The target is a biotin carboxylation domain-containing protein from an uncultured bacterium.

Target sequence: MTQKRILIANRGEIALRIIRSAKEMDMYTIAVYSDADEDSLHTKRADESYYLGGSLPAESYRNLKKLVKAAEETNADLVHPGYGFLAENADFAKAIEKKGITWVGPKPETIKSMGDKIESRN

Starting nanobody (VHH), numbered sequentially: QVQLAESGGGLVQAGGSLRLSCAASGRGYRIRRMGWFRQAPGKERDFVAGIWVGDGDTYYADSVKGRFTITRDNYKNTLYLQMDSLKPEDTAVYYCKGNALSVSTGKPVIVWGQGTLVTVSS

Predicted starting complex, target first:
């Protein structure tokens, strides 16, 4: 089996939409979760789940080192950040690419340029 | 288990070429993709080039596009990296990596070679 493995670096409805699309493309889906999301639907709908630890976003979904570790340990081929959290973090996109993993989002250079020219999203 | 062995490193003048080889051996695994990484003194190990074993699709770090070519010989189970137009900044220990799955457990297995030194003199 040569199915591509995609890690969804998000939660909730954002992750569910990505997981549904990835499964339709015949990908193996990997969800991540914090203590706050232990029994969340997105972890149940994915083919595999990875525990990040922590309850706060800064300890989990916004923790660059933990998410890179998760992608490596699960042998992910792609990382899809969804939106929010680290999705517009150029350092995260670059760290993923340096590991030879495909980033499903704007390139790090594009993210930085967009951030410099675009008003705060909130 | 699965083993990776690199060869072909050495000393070369700037503008020169080298070809690295990585022989894969062992049983009980299915390699899904292979790649080359490099680590310069005092730096982290960074992605160079990758190839999918099934369809042969290739992908490269921006710093080596147009200069390096990754290929694989399915019959010999050997991965190659043709390095042309070498620069002093390409000096590093080059590592072969395999992203595989264990046949018996289905779990991810990441395998690294021992590395081969490439020195590019100015």

All structures and binding outcomes described here were computed rather than measured.

## Step 1: V109Y

The likely effect of V109Y, in CDR3, was stronger predicted binding than in the starting design. Valine only grazed target N75, and so did tyrosine. Two hydrogen bonds disappeared, one from binder R32 to the backbone of target N75 and one between the backbone of binder A100 and that same residue. The contacts therefore did not explain the gain. The Y109 variant became the working design.

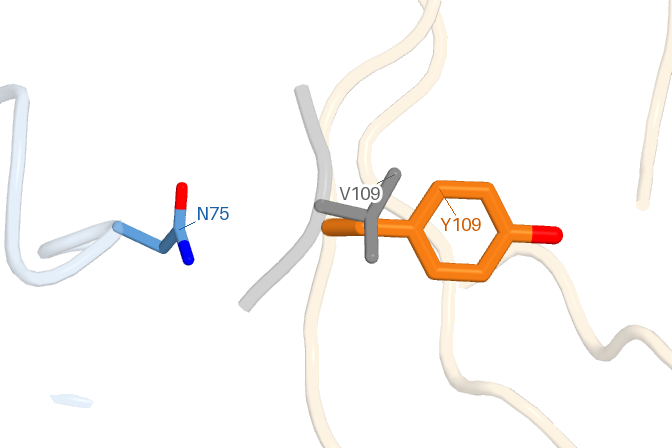
V109Y beside target N75, with the old side chain in gray, the new one in orange and the target in blue. The close-ups each come from a single predicted structure, whose polar contacts are dashed; the text counts only contacts that most of the models share.

## Step 2: I110V

The computed outcome of I110V for engagement of the target was an improvement. In CDR3, isoleucine had rested against target N75, which the shorter valine hardly reached. Binder F37 gained contact with target G100, and binder R32 no longer sat near the similarly positive target R5. Less bulk may have let the nanobody settle with less repulsion. The edit joined V109Y in the working design.

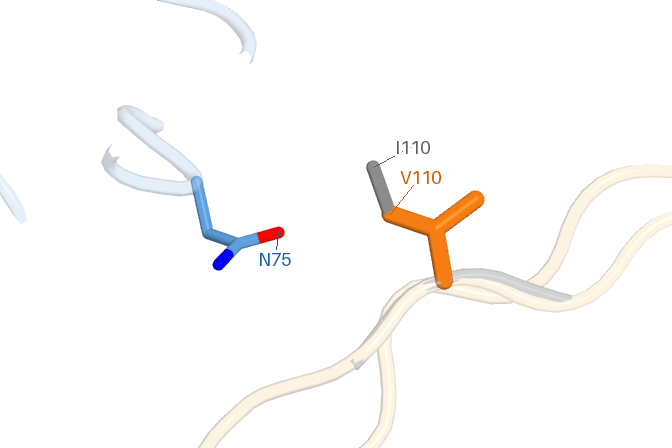
I110V beside target N75, with the old binder laid onto the new pose.

## Step 3: R32Y

Checked in silico, R32Y looked like a large downgrade. This CDR1 arginine had lain against target T2 and formed a salt bridge with target D77. Tyrosine kept the first contact but, being uncharged, could not supply the second. Binder F37 and P108 also lost their packing against target G100 and N75, respectively. A new hydrogen bond from binder R30 to target T2 apparently fell short of compensating, and the edit was dropped.

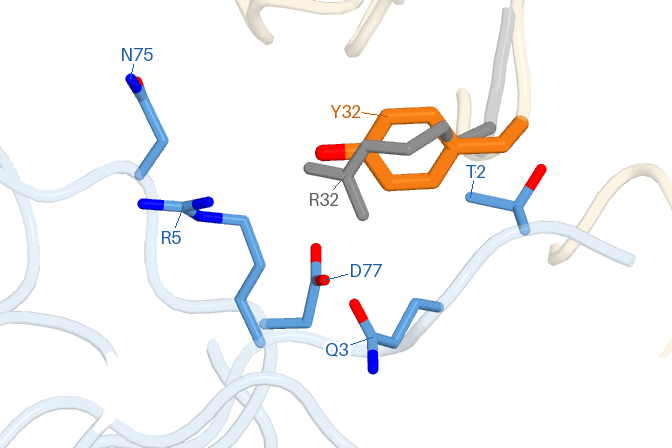
R32Y with target T2, R5, N75 and D77.

## Step 4: L101K

L101K, in CDR3, was predicted to weaken binding. Leucine had packed against target T2, whereas lysine only brushed it. A branched, nonpolar side chain may suit threonine's methyl group better than a flexible one whose charged tip favors water. The working design kept L101.

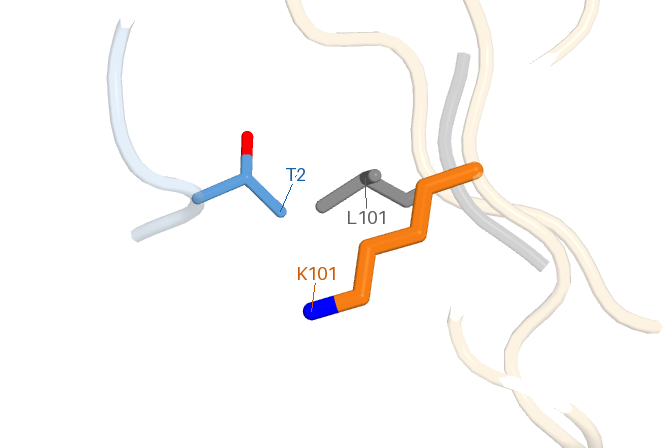
L101K beside target T2.

## Step 5: V110P

For modelled engagement of the target, V110P brought essentially no change. Proline, like valine, made only glancing contact with target N75. Both are smaller than the original isoleucine, which suggested that a compact residue was enough here. V110 stayed.

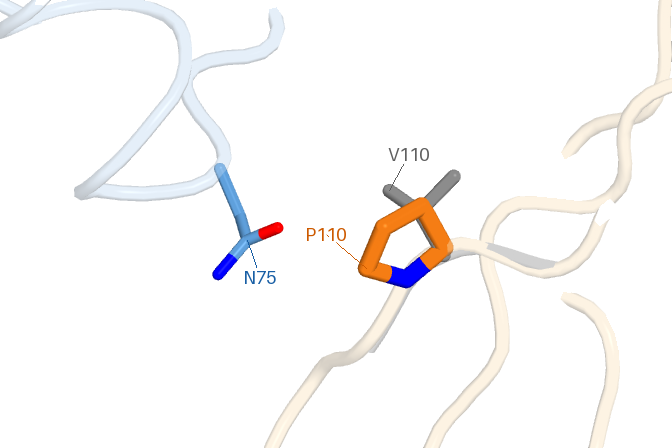
V110P beside target N75.

## Step 6: Y59Q

On computational testing, Y59Q in CDR2 came out as a downgrade. Tyrosine had only skimmed target G100, and glutamine made no lasting target contact. The larger change was at binder R33, which lost its hydrogen bond to the backbone of target A76, along with its packing and salbridge-forming contact with target D77. The aromatic ring may have helped hold that arginine in place. Y59 was retained.

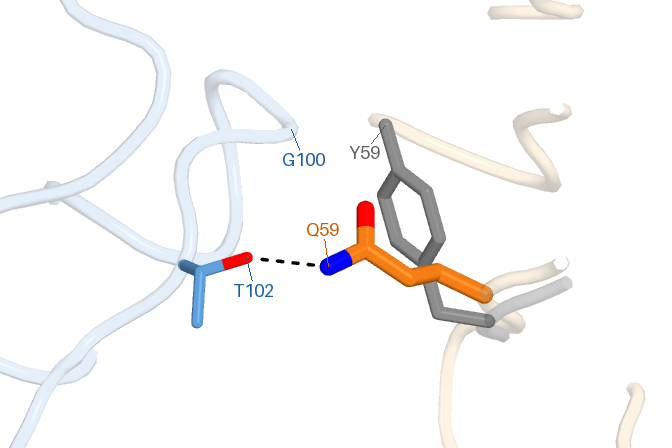
Y59Q with target G100 and T102.

## Step 7: P108N

The expected effect of P108N, in CDR3, was much weaker binding. Proline had sat against target N75, but asparagine lay against target R5 instead. Binder R32 came close to the positive charge of that same arginine, and binder D46 lost contact with target K98. Because proline restricts the backbone, it may have maintained a loop shape that fitted this surface. The edit was discarded.

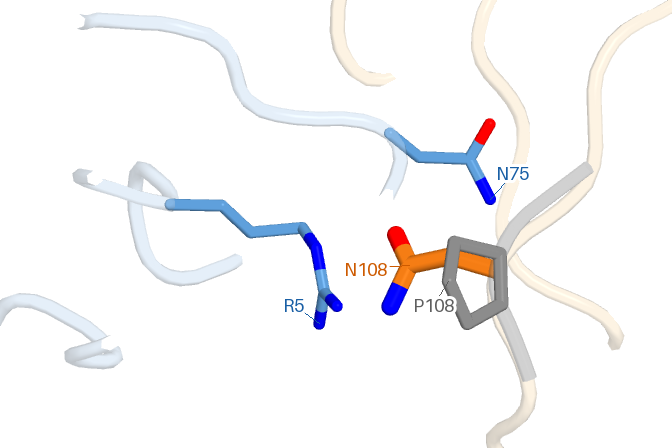
P108N with target R5 and N75.

## Step 8: R32S

The predicted outcome of R32S was a large loss of target engagement. Serine still met target T2, but the salt bridge to target D77 was gone, as was the packing of binder P108 against target N75. A small neutral residue had now fared as poorly as a large one, pointing to the arginine's charge and reach. R32 remained in the working design.

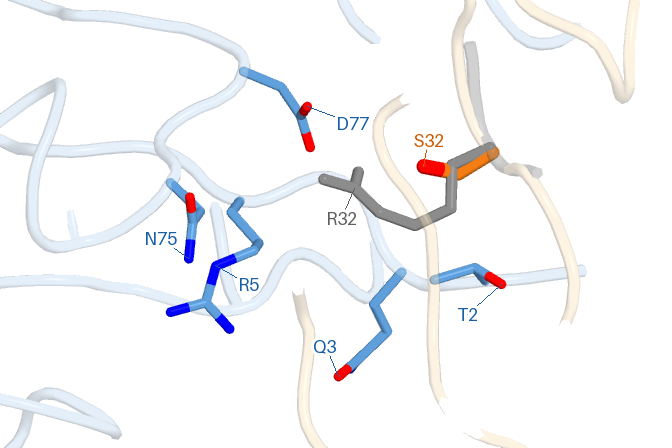
R32S with target T2, R5, N75 and D77.

## Step 9: D55V

In silico, D55V looked like a wash. The CDR2 aspartate had lightly touched target K4 and K117, while valine had no consistent partner. Although opposite charges attract, such marginal contact with lysines probably contributed little. The edit was not carried forward.

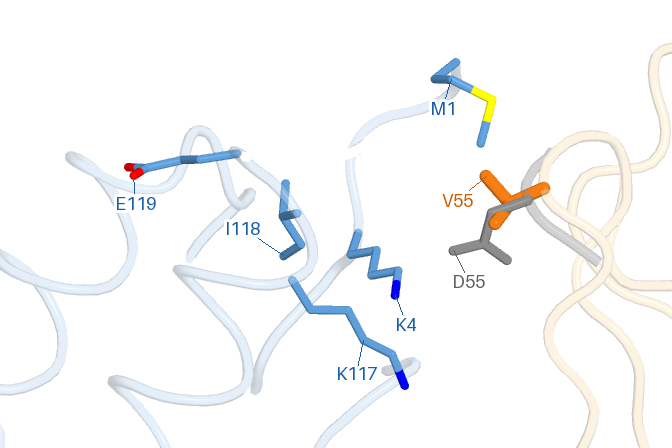
D55V with target K4, K117 and nearby residues.

## Step 10: R32N

R32N was predicted to make binding much weaker. Asparagine preserved contact with target T2 but not the salt bridge to target D77. Packing also fell away between binder F37 and target G100, binder D46 and target K98, and binder L101 and target T2. A short, neutral amide can donate hydrogen bonds, yet it seemed a poor substitute for the charged anchor. The working design was unchanged.

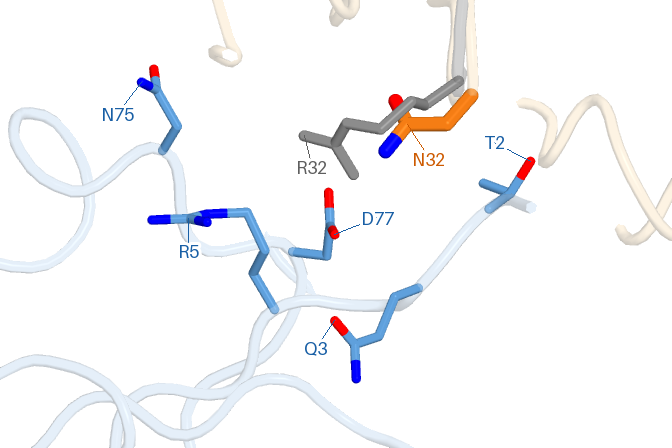
R32N with target T2, R5, N75 and D77.

## Step 11: D57G

The outcome of D57G for computed engagement was no real change. Neither aspartate nor glycine held a stable target contact from this CDR2 position, which probably explained the tolerance. Binder R32 again approached target R5, suggesting that this pairing of positive charges was not decisive by itself. D57 was kept.

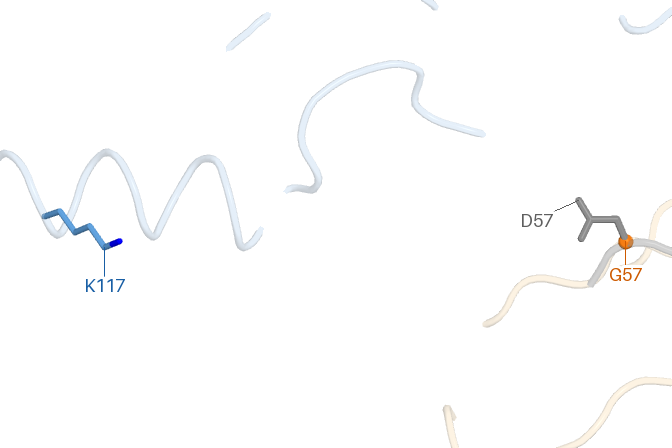
D57G with target K117.

## Step 12: R32D

When modelled, R32D appeared to be a severe downgrade. The nanobody could not be placed reliably on the target, so no new contacts could be read. The edit put a negative charge where arginine had paired with the negative target D77, plausibly turning attraction into repulsion. It was rejected.

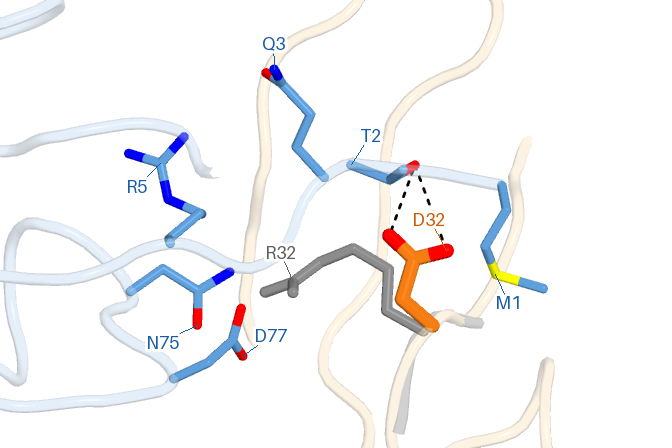
R32D with target T2, R5, N75 and D77.

## Step 13: P108Q

The likely effect of P108Q was a steep fall in predicted binding. Glutamine, like asparagine before it, traded contact with target N75 for contact with target R5, and binder F37 lost its packing against target G100. A longer amide apparently did nothing to replace the fit or rigidity of the proline ring. P108 stayed.

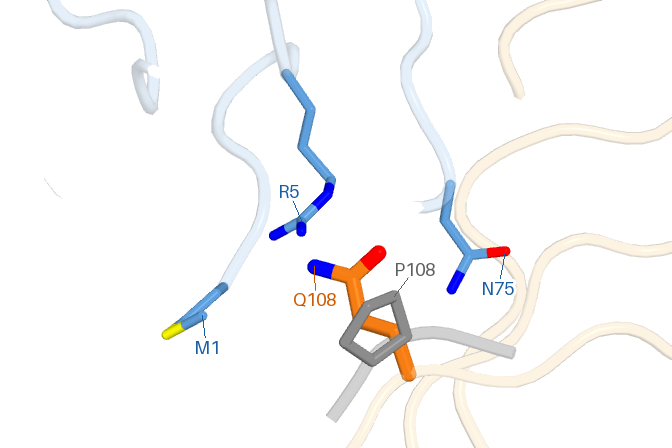
P108Q with target M1, R5 and N75.

## Step 14: P108D

P108D resulted in a large loss of modelled engagement. Aspartate lay against target R5 and formed a salt bridge with it, but the proline's packing against target N75 was lost, and so was that of binder L101 against target T2. Even a favorable charge pair seemed worth less than what proline provided. The edit was set aside.

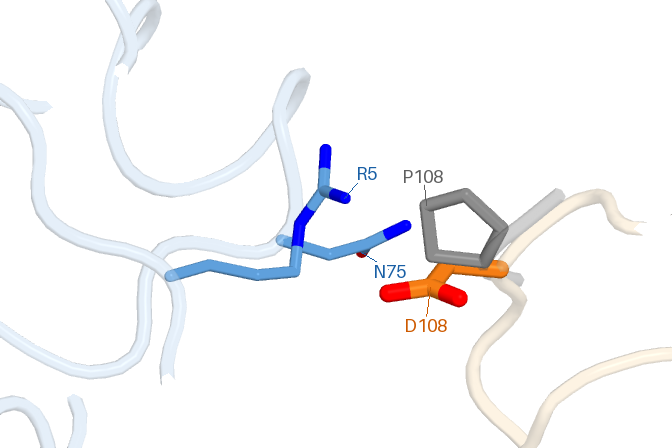
P108D with target R5 and N75.

## Step 15: D55N

Checked computationally, D55N looked about even with the working design. Asparagine kept roughly the shape of aspartate without its charge, and the faint contacts with target K4 and K117 lapsed. Together with the valine result, this implied that the charge mattered little. D55 remained.

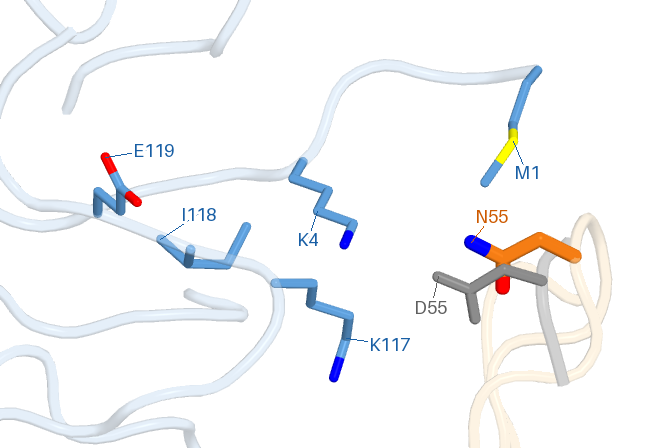
D55N with target K4, K117 and nearby residues.

## Step 16: D57Q

With D57Q, binding was expected to be neither stronger nor weaker. Glutamine just reached target K4, where aspartate had made no persistent contact, while binder D46 lost its packing against target K98. These changes were either minor or offset each other, and the edit was not adopted.

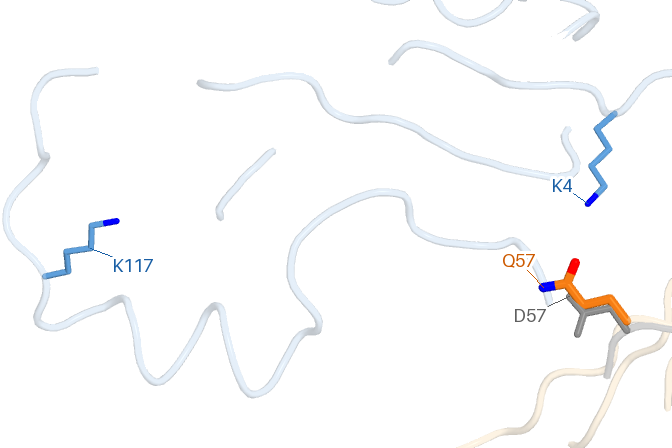
D57Q with target K4 and K117.

## Step 17: Y59T

The computed outcome of Y59T for target engagement was a loss. Threonine gave up the tyrosine's slight contact with target G100. As with glutamine, binder R33 lost its hydrogen bond to the backbone of target A76 and both its packing and its salt bridge with target D77. The repeat strengthened the inference that tyrosine supported this arginine, and Y59 was kept.

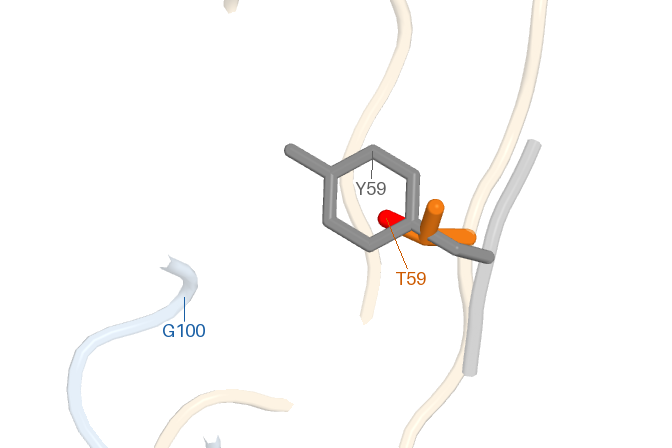
Y59T beside target G100.

## The final design

The best design overall carried V109Y and I110V. It was predicted to bind better than the starting nanobody, with moderate confidence in the modelled interface.

Final sequence: QVQLAESGGGLVQAGGSLRLSCAASGRGYRIRRMGWFRQAPGKERDFVAGIWVGDGDTYYADSVKGRFTITRDNYKNTLYLQMDSLKPEDTAVYYCKGNALSVSTGKPYVVWGQGTLVTVSS

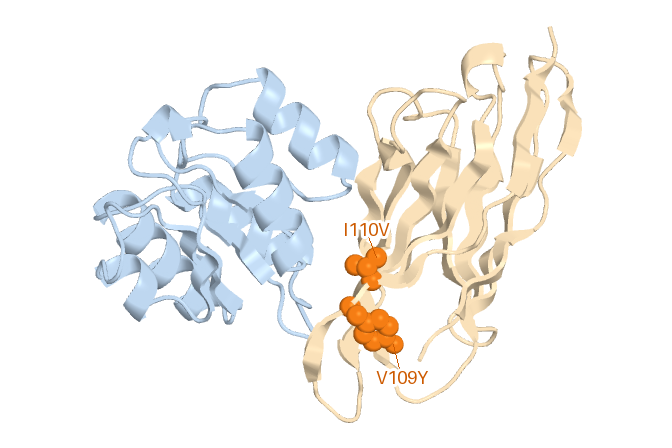
The whole final complex, with the target in pale blue, the binder in pale orange and the side chains changed by V109Y and I110V as orange spheres.

## What this target wants from a binder

The predictions favored long, positively charged side chains around target D77. Binder R32 and R33 both formed salt bridges with it, and R33 also hydrogen-bonded to the backbone of target A76 and G100. Every replacement tried at binder position 32, whether neutral or acidic, fared far worse.

Aromatic residues supplied much of the surrounding contact. Binder W52 lay against target K4 and D77, while framework residues F37 and F47 covered target K98 to G100. Target K98 also shared a backbone hydrogen bond with binder F47 and touched binder D46. These binder positions, like R33, were never edited, so their importance was inferred from the structure.

In CDR3, the predictions favored proline at 108 against target N75, leucine over lysine at 101 against target T2, tyrosine over valine at 109, and a compact valine or proline at 110. In CDR2, they favored tyrosine at 59, probably as a support for binder R33, while the edits at 55 and 57 made little difference. They argued against removing the positive charge at 32, putting smaller polar residues at 59, or exchanging the proline at 108 for a polar residue, even one that gained a salt bridge.